Design review of a minibinder against the HyCI endopeptidase

Target, the hydrogenase 3 maturation endopeptidase HyCI from Euryarchaeota: MVDMVLGIGNTLNGDDGVGCYVARHLEKTGWISLDCGTVPENFTGIVRRERPDLLVLVDAADMHLPPGEYRIIPGNLIEEVGTGTHALPLSHLIDFLAPVAGEILFIGIQPGSLGTGDPLSGKVKRSGDEVIRIIGERRLDSIRVLETGKDMD

Starting binder, 67 residues: SKNYTEEDFAIARQRIKELIEEAEAKGAGKGNDAFDFIKFLYKNHIQSLSMKTLLFIISFLQKLLAQ

In silico complex, binder last:
Amino acid sequence: MVDMVLGIGNTLNGDDGVGCYVARHLEKTGWISLDCGTVPENFTGIVRRERPDLLVLVDAADMHLPPGEYRIIPGNLIEEVGTGTHALPLSHLIDFLAPVAGEILFIGIQPGSLGTGDPLSGKVKRSGDEVIRIIGERRLDSIRVLETGKDMD
Amino acid sequence: SKNYTEEDFAIARQRIKELIEEAEAKGAGKGNDAFDFIKFLYKNHIQSLSMKTLLFIISFLQKLLAQ
Repeated sequence: MVDMVLGIGNTLNGDDGVGCYVARHLEKTGWISLDCGTVPENFTGIVRRERPDLLVLVDAADMHLPPGEYRIIPGNLIEEVGTGTHALPLSHLIDFLAPVAGEILFIGIQPGSLGTGDPLSGKVKRSGDEVIRIIGERRLDSIRVLETGKDMD
Repeated sequence: SKNYTEEDFAIARQRIKELIEEAEAKGAGKGNDAFDFIKFLYKNHIQSLSMKTLLFIISFLQKLLAQ
């Protein structure tokens, strides 16, 4: 049984590349991790063929939290966060993939630095490294869920 | 900065419908994952898509047909 991570983002814009960073650096038996860049829609066929029990999406998300904070983003809040430079809505991509994956989780990582040419900031890189460990150790239930009123107010 | 009217949205949606039909008739999108997702968007979410998304879809479909 193989589970999957899709890393989403734009590595040319600082912390917007953190999802790609996570996908590139997750090397763990039982995981297929794919750096999708800004076009996760090009990877739906691979997800359909693999039929993972768990599909994890990782992207920078403006959750109005301090840089480096990360949360599971529930489906009803996905359209409330700002998710970088990709044009097709992630909420609809998740709906499209729901029939072929057992569980889909979206992890947002709050960016700090988004300038063209900026490297991944130290704080966000450390958060990316934490997320990599959590995914590889299958401790996703340890990640706080984004909440209206506690996080976004 | 761009203010789109309801007529602008209707035109974009209709154009997407036409481009999808042409792509299917010509077999242009066969095996293309993004095209499969775009057909899903048209079928299930077309009325709620932003103009940014609609224009991206039009551009994608035009490039697909130009290959």

The site on the target comprised a helical stretch from Glu41 to Ile46, a loop from Thr85 to Pro89, and a second helical stretch carrying His92, Leu93, Asp95 and Phe96. Nothing here was measured in a lab: the structures and the effect of each edit are computed predictions.

The starting binder met this site with its second and third helices. From helix 2, Phe37 lay against the target's Glu41, Leu88, His92, Leu93 and Phe96, and Phe40 against the target's Asp95 and Phe96. The binder's Leu41 and His45 both touched the target's His92, His45 with a hydrogen bond, while its Asp33 rested on the target's Asn42 and hydrogen-bonded to the backbone of Gly45. From helix 3, Thr53, Phe56 and Ile57 met Ala87 and Leu88 in the target's loop. Each edit below changed the binder and was made on the best design so far.

Variant 1. The edit was Ile11 to Glu, and in the modelled complex the variant bound far more favorably than the starting design. Position 11 lay in helix 1 and had no lasting contact with the target as either residue, so the contacts did not explain the gain. Replacing a branched hydrophobic side chain with a charged one that suits a helix may have favored the binder's own fold, but that is only an inference. Glu11 was carried forward.

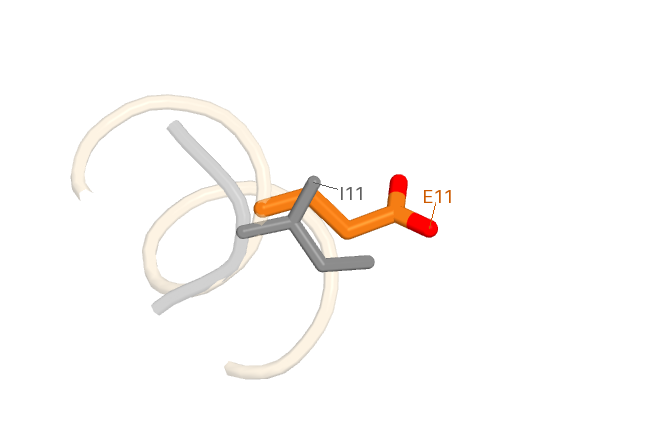
Ile11 to Glu, with the old side chain in gray and the new one in orange; target residues, blue in these close-ups, are too distant to be drawn here. Throughout, dashed lines are the polar contacts of just the one model drawn; the text counts only contacts that most of the models share.

Variant 2. Phe40 to Leu and Ile57 to Glu were made together, and there was reason to expect much weaker binding than with the best design so far. Phe40, in helix 2, had covered the target's Asp95 and Phe96, and Ile57, in helix 3, had leaned on the target's Leu88. The variant could not be placed on the target with confidence, so its new contacts were unknown. Losing an aromatic ring and putting a charge beside a leucine could each have been costly, and their shares could not be separated. Neither edit was kept.

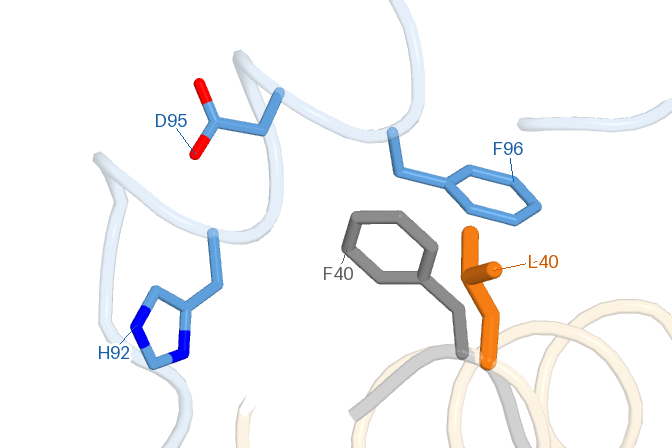
Phe40 to Leu, shown with the target's His92, Asp95 and Phe96.

Variant 3. Relative to the best design so far, Ile57 to Thr made the predicted interaction much weaker. Where isoleucine had sat firmly against the target's Leu88, threonine only grazed it. Both side chains branch at the beta carbon, but threonine is shorter and carries a hydroxyl. The position therefore seemed to need enough nonpolar bulk to reach the leucine, which the glutamate of variant 2 would also have supplied poorly. Ile57 stayed.

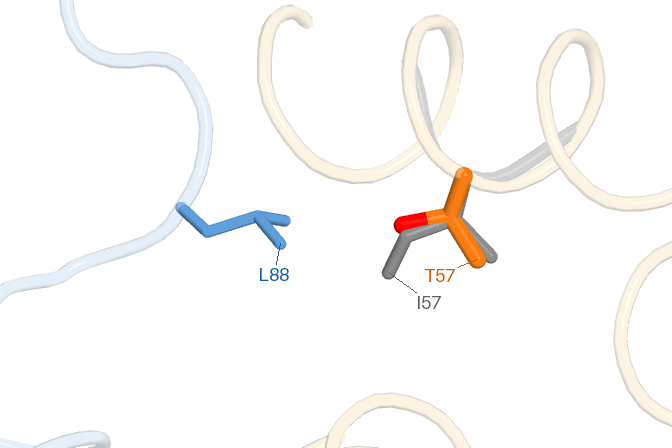
Ile57 to Thr, shown with the target's Leu88.

Variant 4. With Ala34 to Leu applied, modelled binding was greatly reduced. In the best design so far, Ala34 in helix 2 lay against the target's Glu41, and leucine touched that same residue without finding another partner. The contacts alone thus did not account for the loss. One plausible reading was that helix 2 approached the target closely here, leaving room for a methyl group and little more. Alanine was retained.

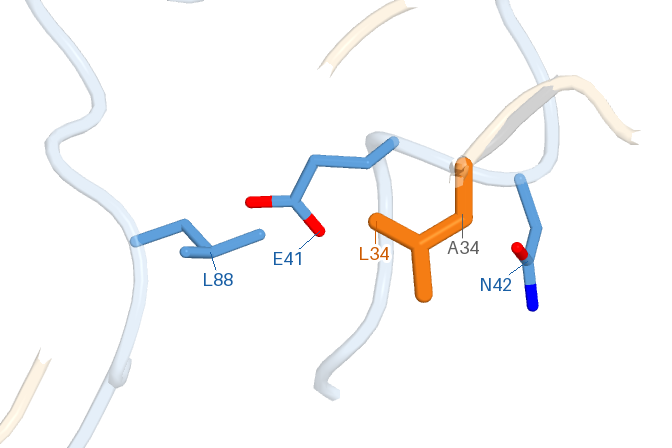
Ala34 to Leu, shown with the target's Glu41, Asn42 and Leu88.

Variant 5. In comparison to the best design so far, the binder carrying Phe37 to Leu and Leu49 to Ala showed a large loss of predicted affinity. Phe37 had occupied the middle of the site, among the target's Leu88, Leu93, Phe96, His92 and Glu41. Leu49, in the binder's loop between helices 2 and 3, had only brushed the target's Pro89 and His92. No reliable bound arrangement emerged for the variant. Phe37 was the likelier cause, since leucine cannot fill the space of a broad ring, but neither edit was tested alone and Leu49 may have supported the fold. Both were dropped.

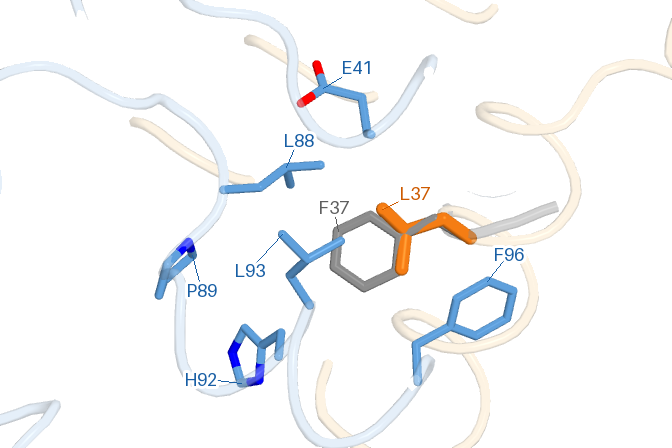
Phe37 to Leu, shown with the target's Glu41, Leu88, Pro89, His92, Leu93 and Phe96.

Variant 6. Ala34 to Asn was combined with Phe56 to Tyr, and the variant was computed to bind far less favorably than the best design so far. Ala34 had touched the target's Glu41, and Phe56, in helix 3, had rested on the target's Ala87 and Leu88. The variant's position on the target was too uncertain to read contacts from. Asparagine might have crowded position 34, as leucine seemed to, or the tyrosine hydroxyl might have been buried without a partner. The pair was discarded with the cause unresolved.

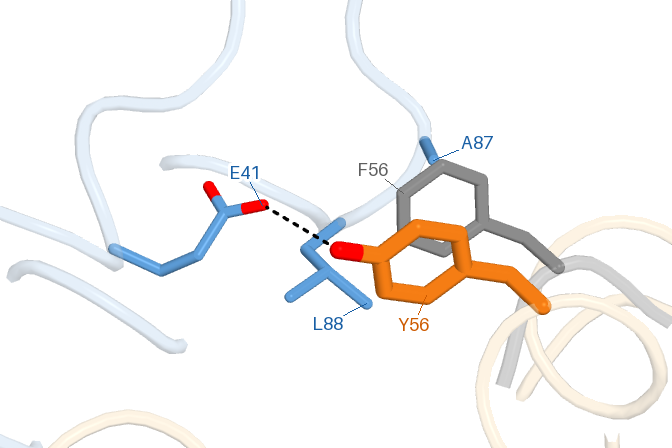
Phe56 to Tyr, shown with the target's Glu41, Ala87 and Leu88.

Variant 7. Phe40 to Gln was expected to make binding much weaker. Glutamine still reached the target's Phe96 but lost the contact that phenylalanine had made with Asp95. A flexible, polar side chain offers much less nonpolar surface than a phenyl ring, which probably made it a poor cover for this part of the target's helix. This single edit showed that a change at position 40 could cause a large predicted loss by itself. Phe40 remained.

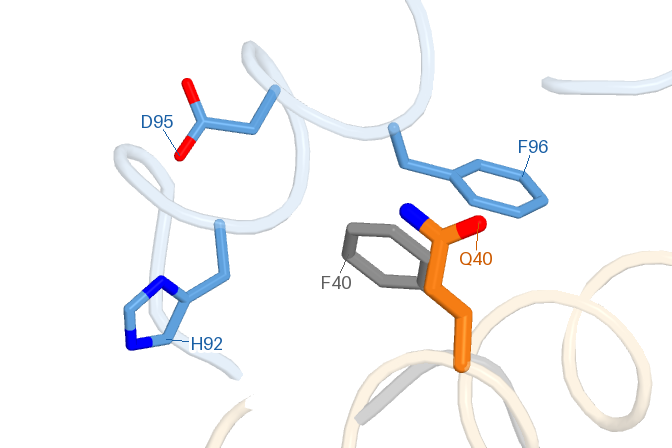
Phe40 to Gln, shown with the target's His92, Asp95 and Phe96.

Variant 8. Relative to the best design so far, Asp33 to Asn made the computed interaction weaker. Aspartate, in helix 2, had lain against the target's Asn42 and hydrogen-bonded to the backbone of the target's Gly45. Asparagine stayed against Asn42, but its hydrogen bond went to the backbone of that residue instead. The two side chains are nearly the same size, so the loss probably reflected the missing charge or the change of partner; a carboxylate is a particularly good acceptor for a backbone NH. The edit was not kept.

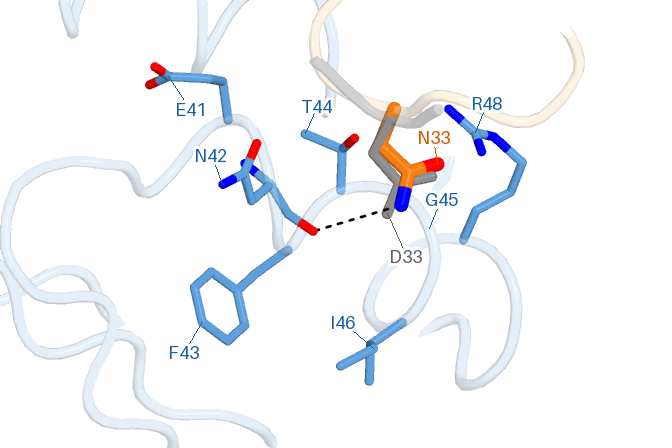
Asp33 to Asn, shown with the target's Glu41, Asn42, Phe43, Thr44, Gly45, Ile46 and Arg48.

Variant 9. With His45 to Tyr and Gln62 to Glu applied, predicted binding was enhanced. In helix 2 of the binder, Tyr45 lay against the target's His92, as histidine had, and added a hydrogen bond to the target's Asp95. Tyrosine reaches farther than histidine, and its hydroxyl is a good donor to a carboxylate. Position 62, in helix 3, had no persistent target contact before or after. The new bond made Tyr45 the more apparent explanation, but the edits were not separated, and Glu62 could have helped indirectly. Both were carried forward with Glu11 as the best design so far.

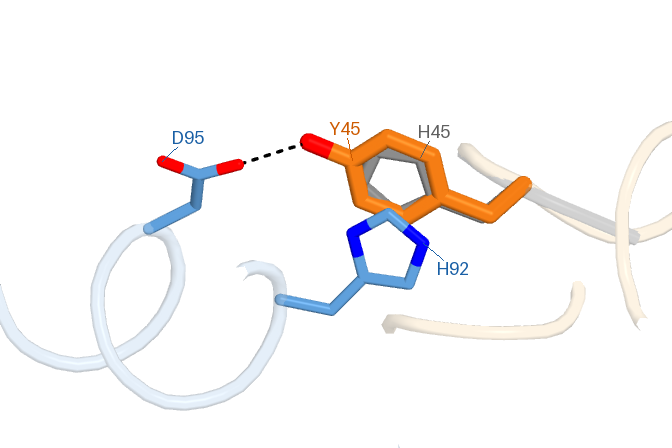
His45 to Tyr, shown with the target's His92 and Asp95.

Variant 10. In comparison to the best design so far, the binder carrying Phe40 to Thr showed a large drop in predicted affinity. Like glutamine, threonine kept a contact with the target's Phe96 and gave up the one with Asp95. A short, partly polar side chain apparently could not span both residues, and merely touching Phe96 did not seem to be enough. The edit was dropped.

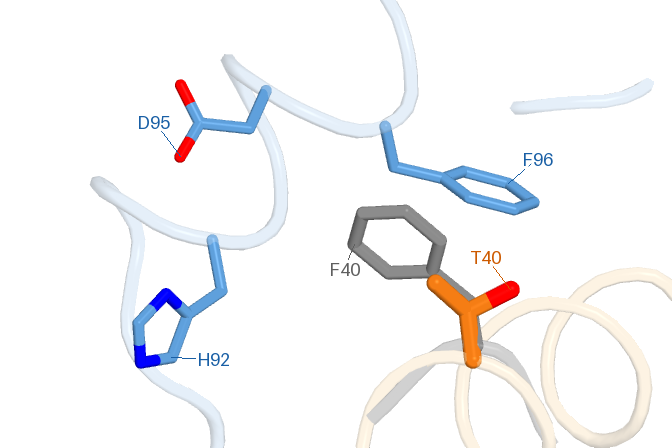
Phe40 to Thr, shown with the target's His92, Asp95 and Phe96.

Variant 11. In the modelled complex, the Lys63 to Asn variant bound about as favorably as the best design so far. Position 63, near the end of helix 3, did not engage the target steadily as either residue. Elsewhere, the binder's Lys52 stopped resting on the target's Ala87, with no evident cost. Neither that contact nor the positive charge at position 63 appeared to matter much, and Lys63 was left in place.

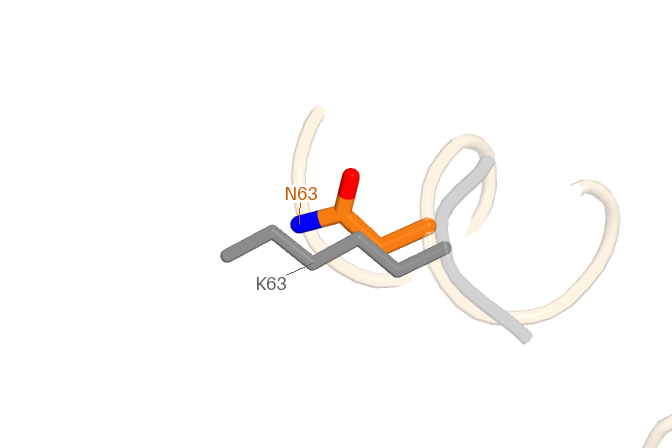
Lys63 to Asn, with no target residue near enough to be drawn.

Variant 12. There was reason to expect that Lys52 to Arg made binding neither appreciably stronger nor weaker. Lysine, in helix 3, had hydrogen-bonded to the backbone of the target's Thr85 and lain against Ala87. Arginine bonded to the backbones of both Thr85 and His86 but lost the Ala87 contact. Either long, positive side chain can donate to backbone carbonyls, and the extra bond may have been offset by the lost packing or worth little where water competes. Lys52 was retained.

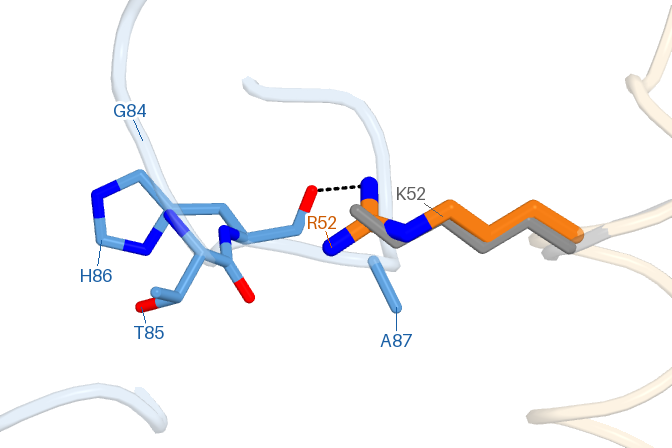
Lys52 to Arg, shown with the target's Gly84, Thr85, His86 and Ala87.

Variant 13. Relative to the best design so far, Phe9 to Tyr left the predicted interaction about the same. Neither ring made a sustained contact with the target from this position in helix 1, and the added hydroxyl seemed to be tolerated. The binder's Lys52 again lost its contact with the target's Ala87, further suggesting that this contact was dispensable. The edit was not adopted.

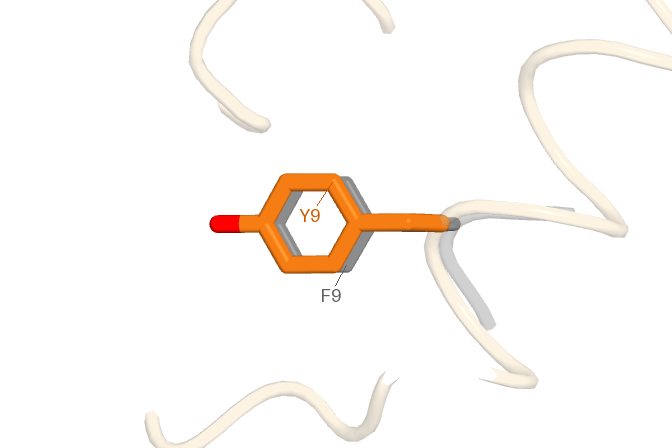
Phe9 to Tyr, with no target residue within drawing distance.

Variant 14. With Ala34 to Arg and Phe40 to Leu applied, binding was predicted to be greatly reduced. No dependable placement on the target was found, so the fate of the old contacts, Ala34 with the target's Glu41 and Phe40 with its Asp95 and Phe96, could not be read. Arginine might in principle pair with Glu41, but it is long and bulky for a spot that seemed tight. Both positions had already proved sensitive to single edits, so either change could have been responsible. Neither was kept.

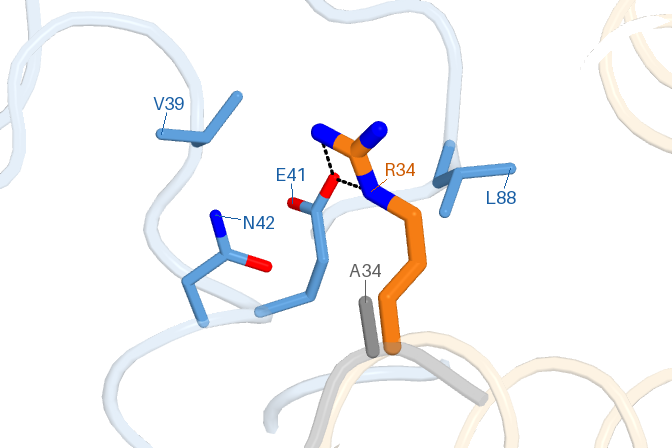
Ala34 to Arg, shown with the target's Val39, Glu41, Asn42 and Leu88.

Variant 15. In comparison to the best design so far, the binder carrying Phe40 to Val showed a large loss of computed affinity. Valine touched the target's Phe96 but not Asp95, just as glutamine and threonine had. Because valine is entirely nonpolar, polarity alone could not explain the losses at this position. The common factor appeared to be the absence of a large, flat ring able to cover both target residues. Phe40 stayed.

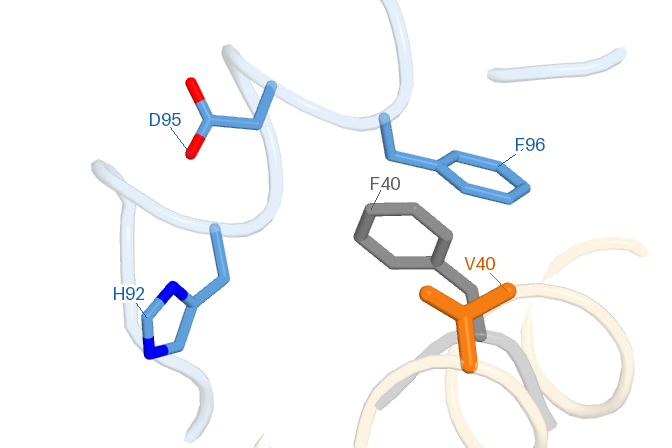
Phe40 to Val, shown with the target's His92, Asp95 and Phe96.

Variant 16. Ala34 to Ser and Leu41 to Phe together were modelled to bind far less favorably than the best design so far. The binder's Ala34 had met the target's Glu41, and the binder's Leu41, also in helix 2, had met the target's His92. The variant's bound arrangement was uncertain. Serine is only a little larger than alanine but is polar and less favorable in a helix, while phenylalanine could have crowded His92. The result did not distinguish these possibilities, and both edits were set aside.

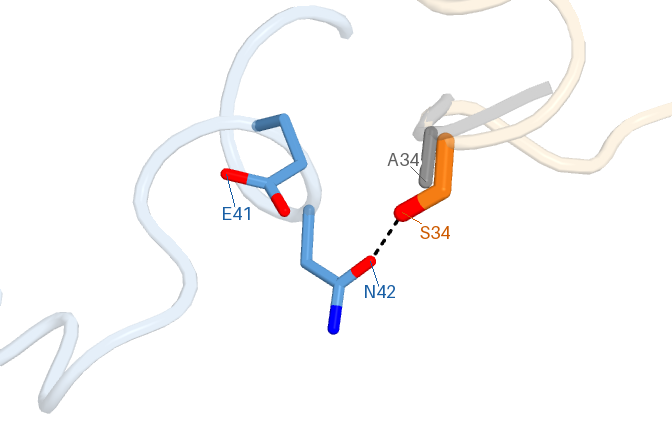
Ala34 to Ser, shown with the target's Glu41 and Asn42.

Variant 17. Phe40 to Gln, this time on the design containing Tyr45 and Glu62, was expected to make binding much weaker. As in variant 7, glutamine held on to the target's Phe96 and lost Asp95. The edits gained since then had evidently not made the ring at position 40 any less necessary, even with Tyr45 offering Asp95 another partner. The edit was not carried forward.

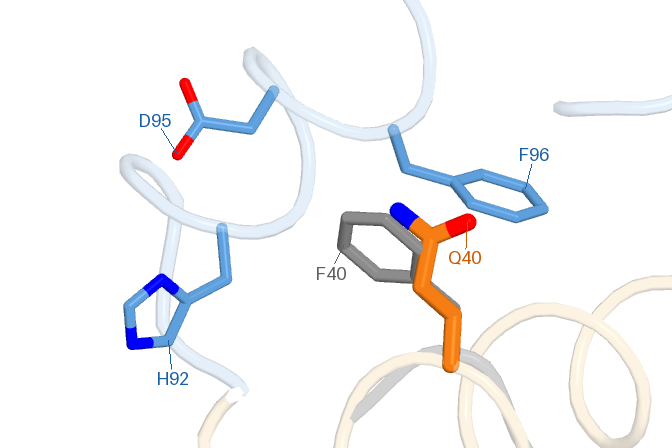
Phe40 to Gln, shown with the target's His92, Asp95 and Phe96.

The best design overall was variant 9, which differed from the start by Ile11 to Glu, His45 to Tyr and Gln62 to Glu. Its interface was predicted with confidence, and its computed binding was far more favorable than that of the starting design.

Final binder: SKNYTEEDFAEARQRIKELIEEAEAKGAGKGNDAFDFIKFLYKNYIQSLSMKTLLFIISFLEKLLAQ

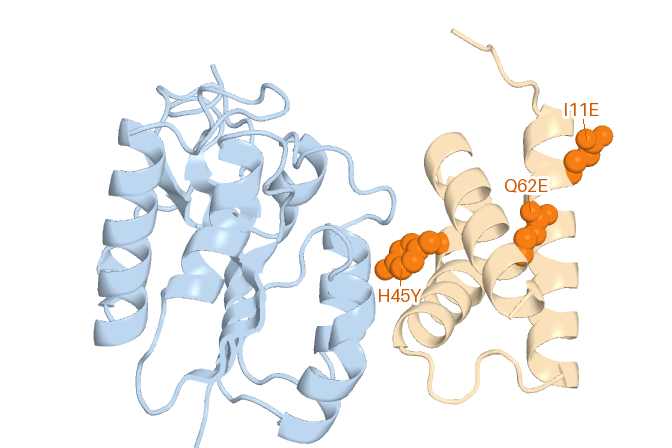
The whole final complex, with the target in pale blue, the binder in pale orange and the side chains that differ from the start as orange spheres.

For this target, the predictions favor an aromatic and nonpolar center on the binder. The clearest requirements were phenylalanine at position 40, across the target's Asp95 and Phe96, and a nonpolar side chain with the reach of isoleucine at 57, against the target's Leu88. The binder's Phe37 filled the middle of the site, with Leu41 on the target's His92 and Phe56 on its Ala87 and Leu88. These are sensible to keep, although they were changed only in paired edits.

Around that center, the predictions favor alanine at binder position 34, beside the target's Glu41, and aspartate at 33, bonded to the backbone of the target's Gly45. Tyrosine at binder position 45 reached the target's Asp95, though its benefit was seen only together with Glu62. The backbone of the target's loop took hydrogen bonds from the binder's Thr53 and from either lysine or arginine at 52. Away from the interface, Glu11 brought a large predicted gain and is worth retaining. The changes to avoid, on these predictions, are a smaller, nonaromatic side chain at 40, a short or polar one at 57, added bulk at 34 and an amide in place of the carboxylate at 33.